# Fitting a minibinder to a DUF2116 Zn-ribbon protein

The surface this binder covers is a patch of β-strands and connecting loops in the C-terminal half of a DUF2116 family Zn-ribbon domain-containing protein from Bacteroidota. Hydrophobic side chains lie along the strands, with lysines, glutamates and small polar residues around them. The binder is a helical protein of 84 residues.

Target sequence: MQTLVEKRCRECNKKLIGRADKKFCSDQCRTSFNNKLNSDENNYVRNVNNILRRNRRILKELNKTGKSKVSRERLNEKGFDFLYHTSSYKTKEGSLYYYCYEQGYLPVENNYYLLVVRKEYP

Starting binder: SSPAVRRAVRLVKSIKSKKERIALIKFYARQFLKNGEYDDAMEFFNALFFPEDGNENDLSDDDLMESDIFDLYIEAMEKRRAQQ

Predicted starting complex, target first:
Amino acid sequence: MQTLVEKRCRECNKKLIGRADKKFCSDQCRTSFNNKLNSDENNYVRNVNNILRRNRRILKELNKTGKSKVSRERLNEKGFDFLYHTSSYKTKEGSLYYYCYEQGYLPVENNYYLLVVRKEYP
Amino acid sequence: SSPAVRRAVRLVKSIKSKKERIALIKFYARQFLKNGEYDDAMEFFNALFFPEDGNENDLSDDDLMESDIFDLYIEAMEKRRAQQ
């Protein structure tokens, strides 16, 4: 059954004439639409991964010995993004460790952090 | 701060030898922890880690982050939190 429906190409917005399930006016428009969708999704994932990698690098540079004390201001100056970590761990006593991969940071008094390193992330 | 903490901090800051100062820091920290005086332990560490007048002695933040001192600080913080 053919039904004339006023539908538009999802990519170029030109009128589509024909079957109700038609979504694109051409293979070129279909490919372009799908490429843009995949690119946007991949960009989001890549951007978050880049933030996490940058955070890890900052922690590693500040904690060359594996045990360090740094201010929140120092982390901010380096461009550390406190919204992103790979995991967290809360001790029974209530201390909250944050980790960017193997590089950990623990809030302590006076807006300082202790920097720690754990065994490699599985 | 308590008189015991003030005396401990004064004695630590009076020691010129880095090795002896580190040993004395560990001694006092372990005594406060052994006696269950976790608030005193934290006051002691905070005075050493966040001095108001800056660090004019030879002991750097890296020296204060010596492995045993670092671990004792974490222990004191956890035990104090557990009391609350």

At the outset, binder helix 5 lays F70, Y73 and I74 against target L114 and extends E78 and R81 toward the target's 91–95 segment. Binder F49, F50, D61 and M65 gather around target K69.

All structures and binding outcomes here are computed, and none has been checked by experiment. Each round makes one replacement in the template, meaning the best design up to that point.

## Round 1: E78R

Binding is examined for the E78R variant, and the prediction is a large loss relative to the template. Binder E78, on helix 5, hydrogen bonds to target T91 and S95 but lies close to the like charge of E93. Arginine would seem to relieve that repulsion, yet the variant finds no reliable placement. The carboxylate's hydrogen bonds probably matter more than its awkward neighbour, so E78 stays.

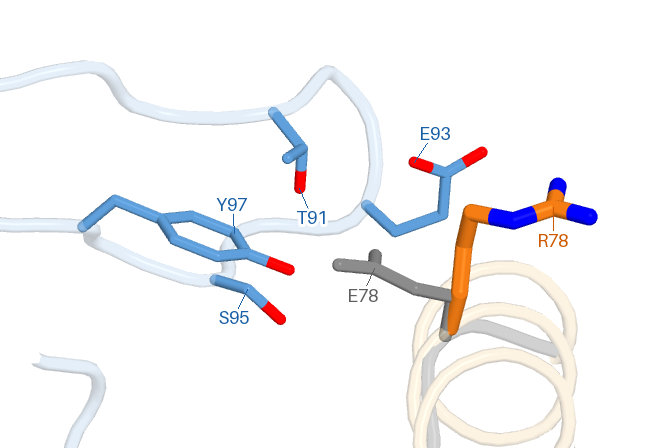
E78R overlaid on the template's pose near target T91, E93 and S95, with the old side chain gray, the new one orange and target residues blue. Dashes in these pictures mark polar contacts in a single prediction; the discussion ignores those that don't recur across predictions.

## Round 2: M42L

Carrying M42L, the modelled complex appears far less stable than the template. Binder M42, on helix 3, only grazes target E109, and with leucine there is no dependable docking at all. So faint a contact does not explain this; perhaps the branched side chain disturbs the binder's own packing. Methionine is retained.

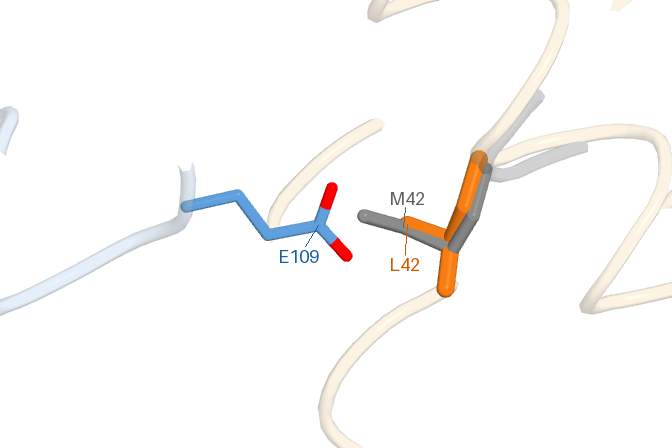
M42L overlaid on the template's pose beside target E109.

## Round 3: M65E

M65E renders the binder stickier toward the target in the prediction. On helix 4, methionine rests against target S68 and K69. Glutamate keeps the S68 contact and hydrogen bonds to the K69 backbone, which plausibly suits this polar stretch of strand better. Binder L64 also settles against K69, while F50 gains target V108 and trades its packing against N110 for a backbone hydrogen bond. This variant becomes the template.

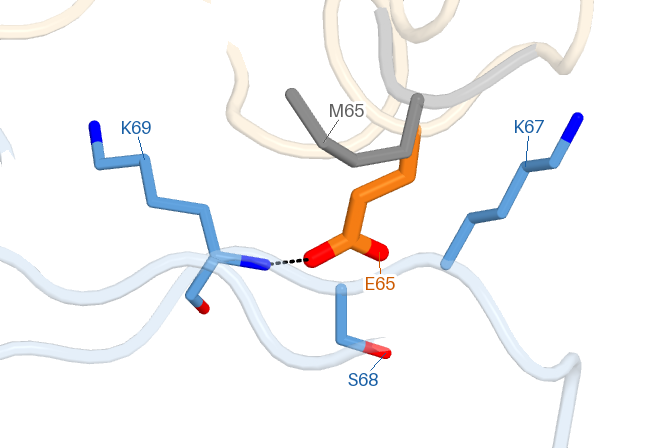
M65E with target K67, S68 and K69.

## Round 4: F70H

With F70H, the binder is predicted to underperform the template badly. Binder F70, on helix 5, lies across target K67, S68, L114 and V116, and the histidine variant has no trustworthy pose. A smaller, polar ring is presumably a poor cover for the leucine and valine. F70 remains.

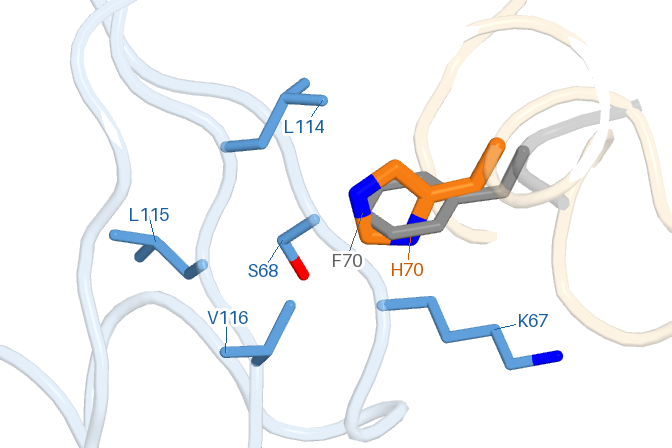
F70H with target K67, S68, L114 and V116.

## Round 5: E65D

The E65D replacement sharply decreases the binder's predicted affinity. Aspartate loses the S68 contact and the hydrogen bond to the K69 backbone, and merely brushes target T65 and K67. Binder L64 leaves K69, and F50 slips from V108 toward E109 and N110. Since the charge is unchanged and even methionine reaches S68, length looks like the issue. The template keeps E65.

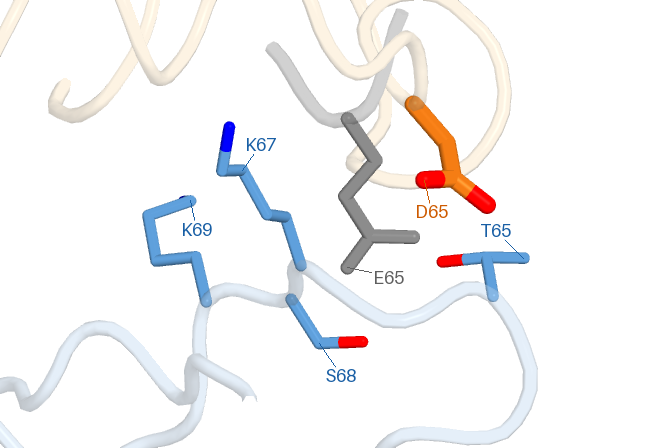
E65D with target T65, K67, S68 and K69.

## Round 6: Y73E

The Y73E variant is dropped, with much weaker binding expected. Binder Y73, on helix 5, leans on target V108 and L114, whereas the glutamate variant cannot be placed with any certainty. The likely cost is losing a broad ring and setting a charge against hydrocarbon.

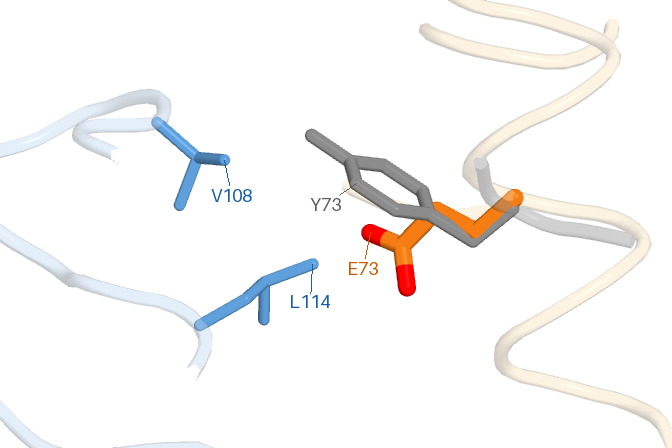
Y73E overlaid on the template's pose with target V108 and L114.

## Round 7: F50W

For F50W, the computed result is a large loss in binding. From the loop after helix 3, binder F50 fits among target K69, V108, Y112 and L114. Tryptophan keeps V108 and Y112 but lies toward E109 and N110, giving up K69, L114 and the backbone hydrogen bond to N110. Binder F49 also loses its hydrogen bond to K69. The larger ring seems not to fit the same seat, and phenylalanine stays.

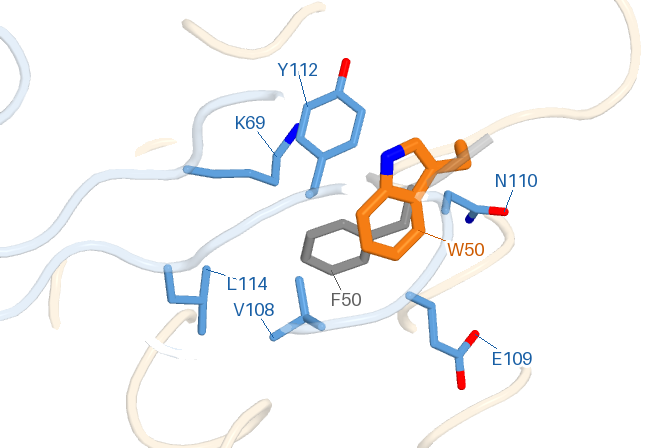
F50W with target K69, V108, E109, N110, Y112 and L114.

## Round 8: F70K

With F70K in place, the predicted complex looks far less stable. The ring that covers target L114 and V116 is gone, and no convincing binding mode emerges. Lysine would also bring a positive charge beside target K67. Taken with histidine, this suggests the site needs a large nonpolar face, so F70 is kept.

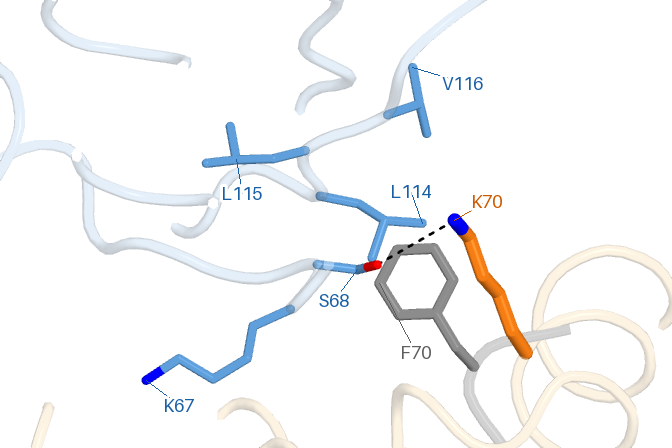
F70K with target K67, S68, L114 and V116.

## Round 9: S67A

S67A leaves the binder about as sticky as before in the model. Binder S67, on helix 5, hydrogen bonds to target K67, while alanine makes no lasting contact. Nearby, binder D61 loses its salt bridge to K69 but meets S68, and binder D62 meets target T65. The serine's bond appears dispensable, or is offset by this reshuffling. The template is unchanged.

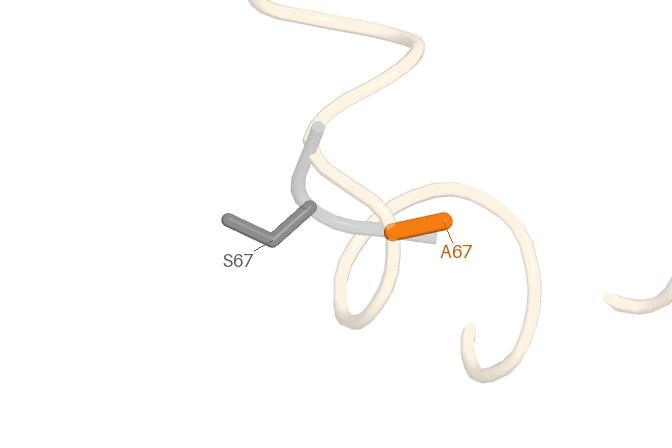
S67A with the earlier binder overlaid on the new pose, and no target residue near enough to draw.

## Round 10: M77R

Assessed with M77R, the binder is predicted to outperform the template. Methionine, on helix 5, touches target L106. Arginine instead lies along V108 and hydrogen bonds to S95 and the P107 backbone, while binder R81 picks up bonds to the backbone of E93 and G94. A long aliphatic stem ending in hydrogen bond donors seems well matched to this border between nonpolar and polar surface. R77 enters the template.

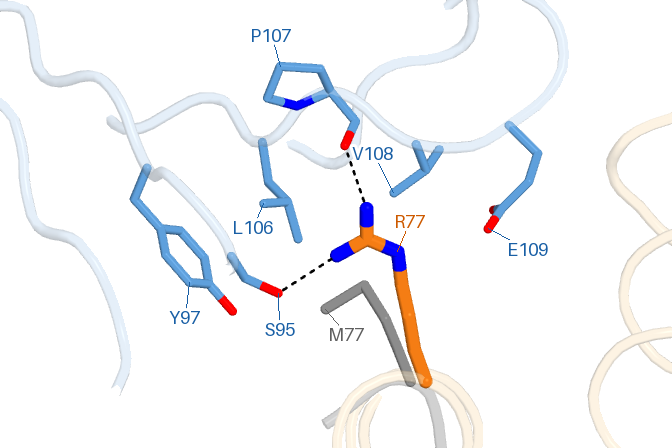
M77R with target S95, L106, P107 and V108.

## Round 11: L59P

The L59P replacement increases the binder's computed affinity. Position 59 lies in the loop before helix 4, and neither residue holds a contact with the target, so the interface offers no explanation. Proline may stiffen the approach to the helix that carries D61, L64 and E65. It is carried forward.

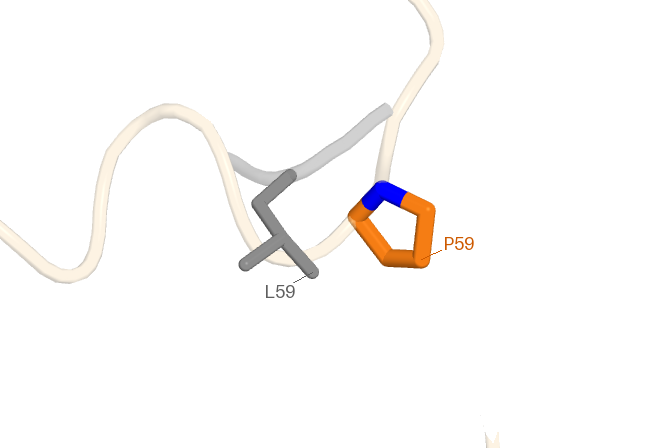
L59P, with no target residue near enough to draw.

## Round 12: F49L

The F49L variant is set aside, as it is predicted to bind far worse. Position 49, on helix 3, makes its backbone hydrogen bond to target K69 with either side chain. The losses fall on helix 4: D61 drops its backbone bond to K69, L64 leaves that lysine, and E65 comes away from target S68. The phenyl ring may help hold this helix in position.

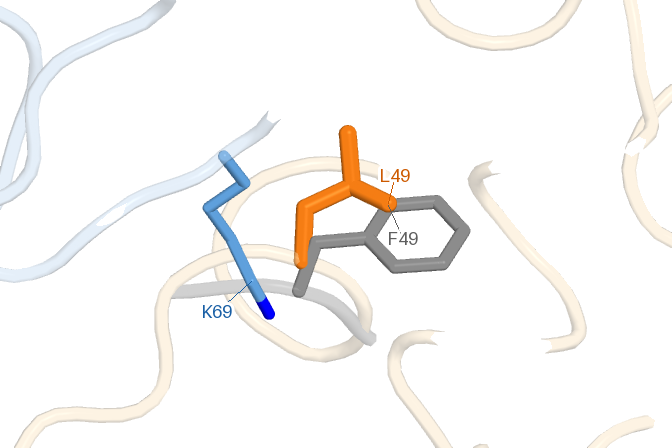
F49L beside target K69.

## Round 13: D61N

Predicted binding for D61N comes out level with the template. Binder D61, on helix 4, makes a salt bridge and a backbone hydrogen bond with target K69; asparagine keeps only the latter. The charge pair apparently adds little, as is common for exposed salt bridges. With nothing gained, D61 stays.

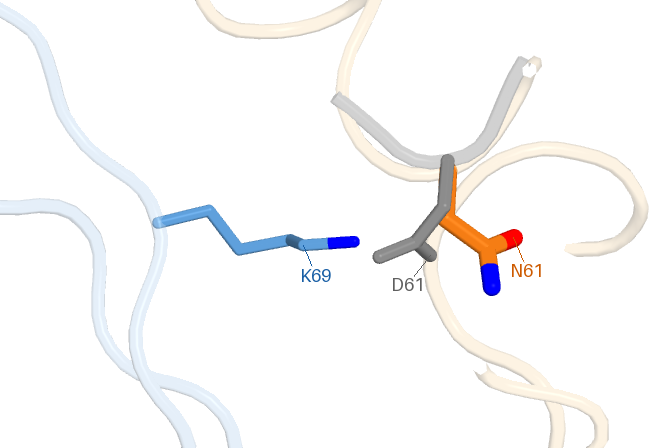
D61N beside target K69.

## Round 14: A82H

Carrying A82H, the complex appears about as stable as the template in the model. Alanine, at the far end of helix 5, scarcely reaches target E93, and histidine rests against it. Extra contact at this rim seems to be worth little, and the replacement is not adopted.

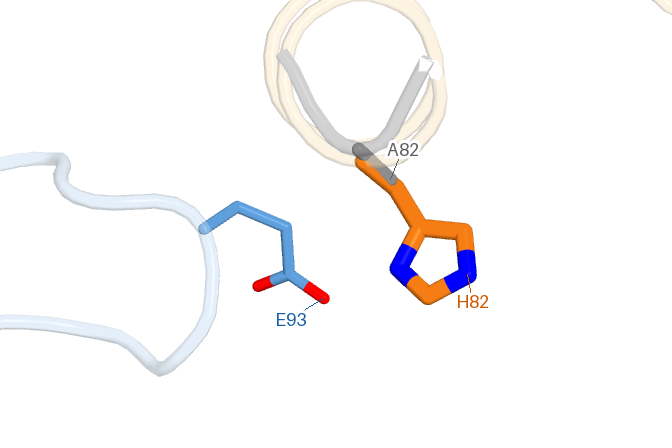
A82H beside target E93.

## Round 15: L64D

L64D makes the binder far less sticky in the prediction. Binder L64, on helix 4, lies against target K69, but aspartate forms no persistent contact despite its opposite charge. Binder D61 loses its bonds to K69 too, and E78 its bond to target T91. Nonpolar packing along the lysine's stem probably serves better here than another acid. Leucine remains.

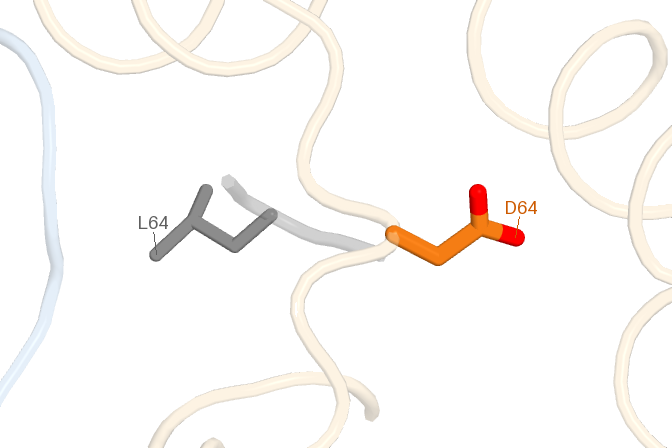
L64D with the earlier binder overlaid on the new pose, and no target residue near enough to draw.

## Round 16: F50S

With F50S, the binder's predicted performance falls far below the template's. Serine is too small to span target K69, V108, Y112 and L114 as phenylalanine does, and the variant has no credible docked position. Together with tryptophan, this points to a site that wants filling but not overfilling. F50 is retained.

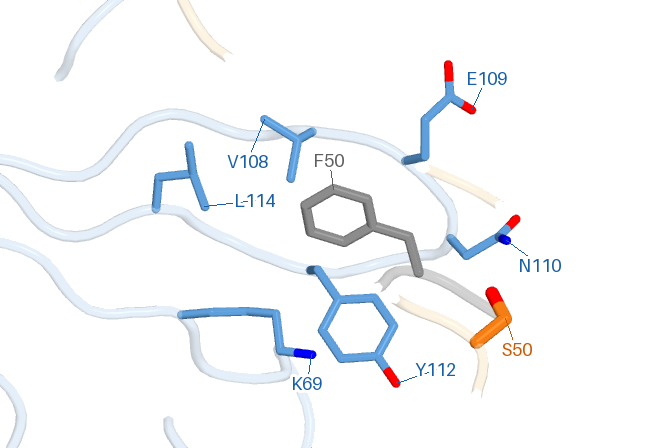
F50S overlaid on the template's pose with target K69, V108, Y112 and L114.

## Round 17: E52F

The E52F replacement greatly lowers predicted affinity. In the binder loop that carries F50, glutamate hardly meets target N110, while phenylalanine sits against it. Binder R81 gains packing with target S95, and D61 loses its backbone bond to K69. These shifts hardly account for so large a drop, though an exposed ring might unsettle the loop. E52 stays.

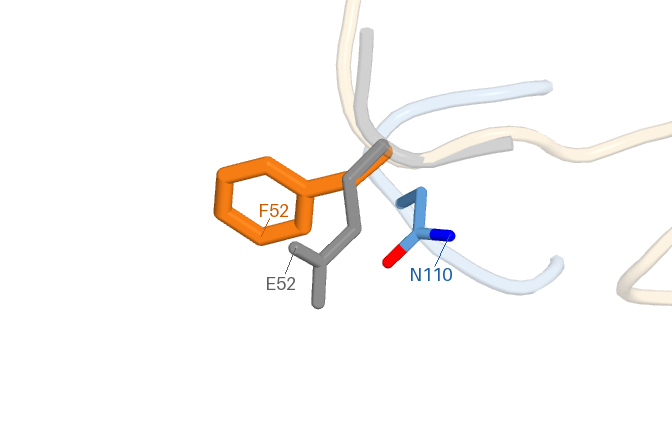
E52F beside target N110.

## Round 18: R77E

The R77E variant is discarded, with far poorer binding expected. Glutamate only skims target S95, losing arginine's hydrogen bonds and its V108 contact, and binder I74 comes off target L114. A carboxylate cannot donate a hydrogen bond to the P107 carbonyl, and it probably lacks the nonpolar reach that both methionine and arginine supply.

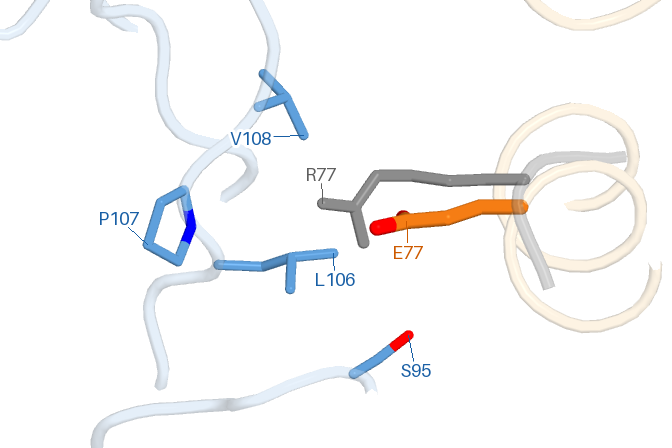
R77E with target S95, L106, P107 and V108.

## The resulting design

The best design carries M65E, M77R and L59P. It is predicted to bind far better than the starting binder, and its interface is modelled with confidence.

Final binder: SSPAVRRAVRLVKSIKSKKERIALIKFYARQFLKNGEYDDAMEFFNALFFPEDGNENDPSDDDLEESDIFDLYIEAREKRRAQQ

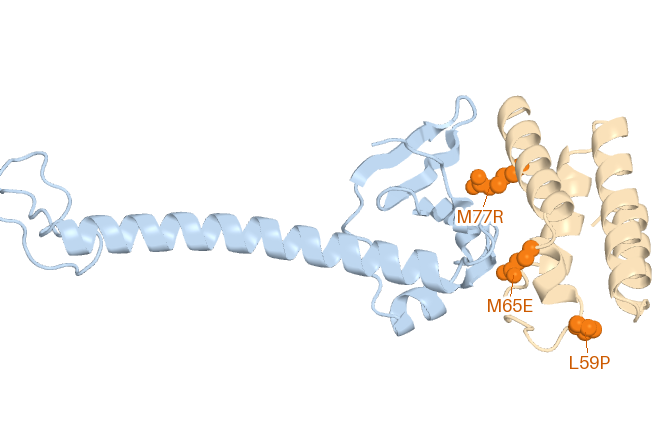
The whole final complex, with the target pale blue, the binder pale orange and the side chains that differ from the start as orange spheres.

## What this target wants

The predictions favor aromatic cover over target V108, Y112, L114 and V116, supplied by phenylalanine at binder positions 50 and 70 and tyrosine at 73. The polar replacements tried at these positions all fare badly, as does the bulkier tryptophan at 50.

Around that core, they favor long side chains that can hydrogen bond: glutamate at 65 for the target K69 backbone, arginine at 77 for S95 and the P107 backbone, and glutamate at 78 for T91 and S95. Binder L64 should stay nonpolar against K69. M42, F49 and P59 are also preferred, possibly for shaping the binder itself, while positions 61, 67 and 82 tolerate the replacements tried.

The models argue against shortening E65, reversing the charge at 77 or 78, and adding a ring at 52. Above all, they warn against choosing a side chain by the nearest target charge alone when the existing one already packs or hydrogen bonds well.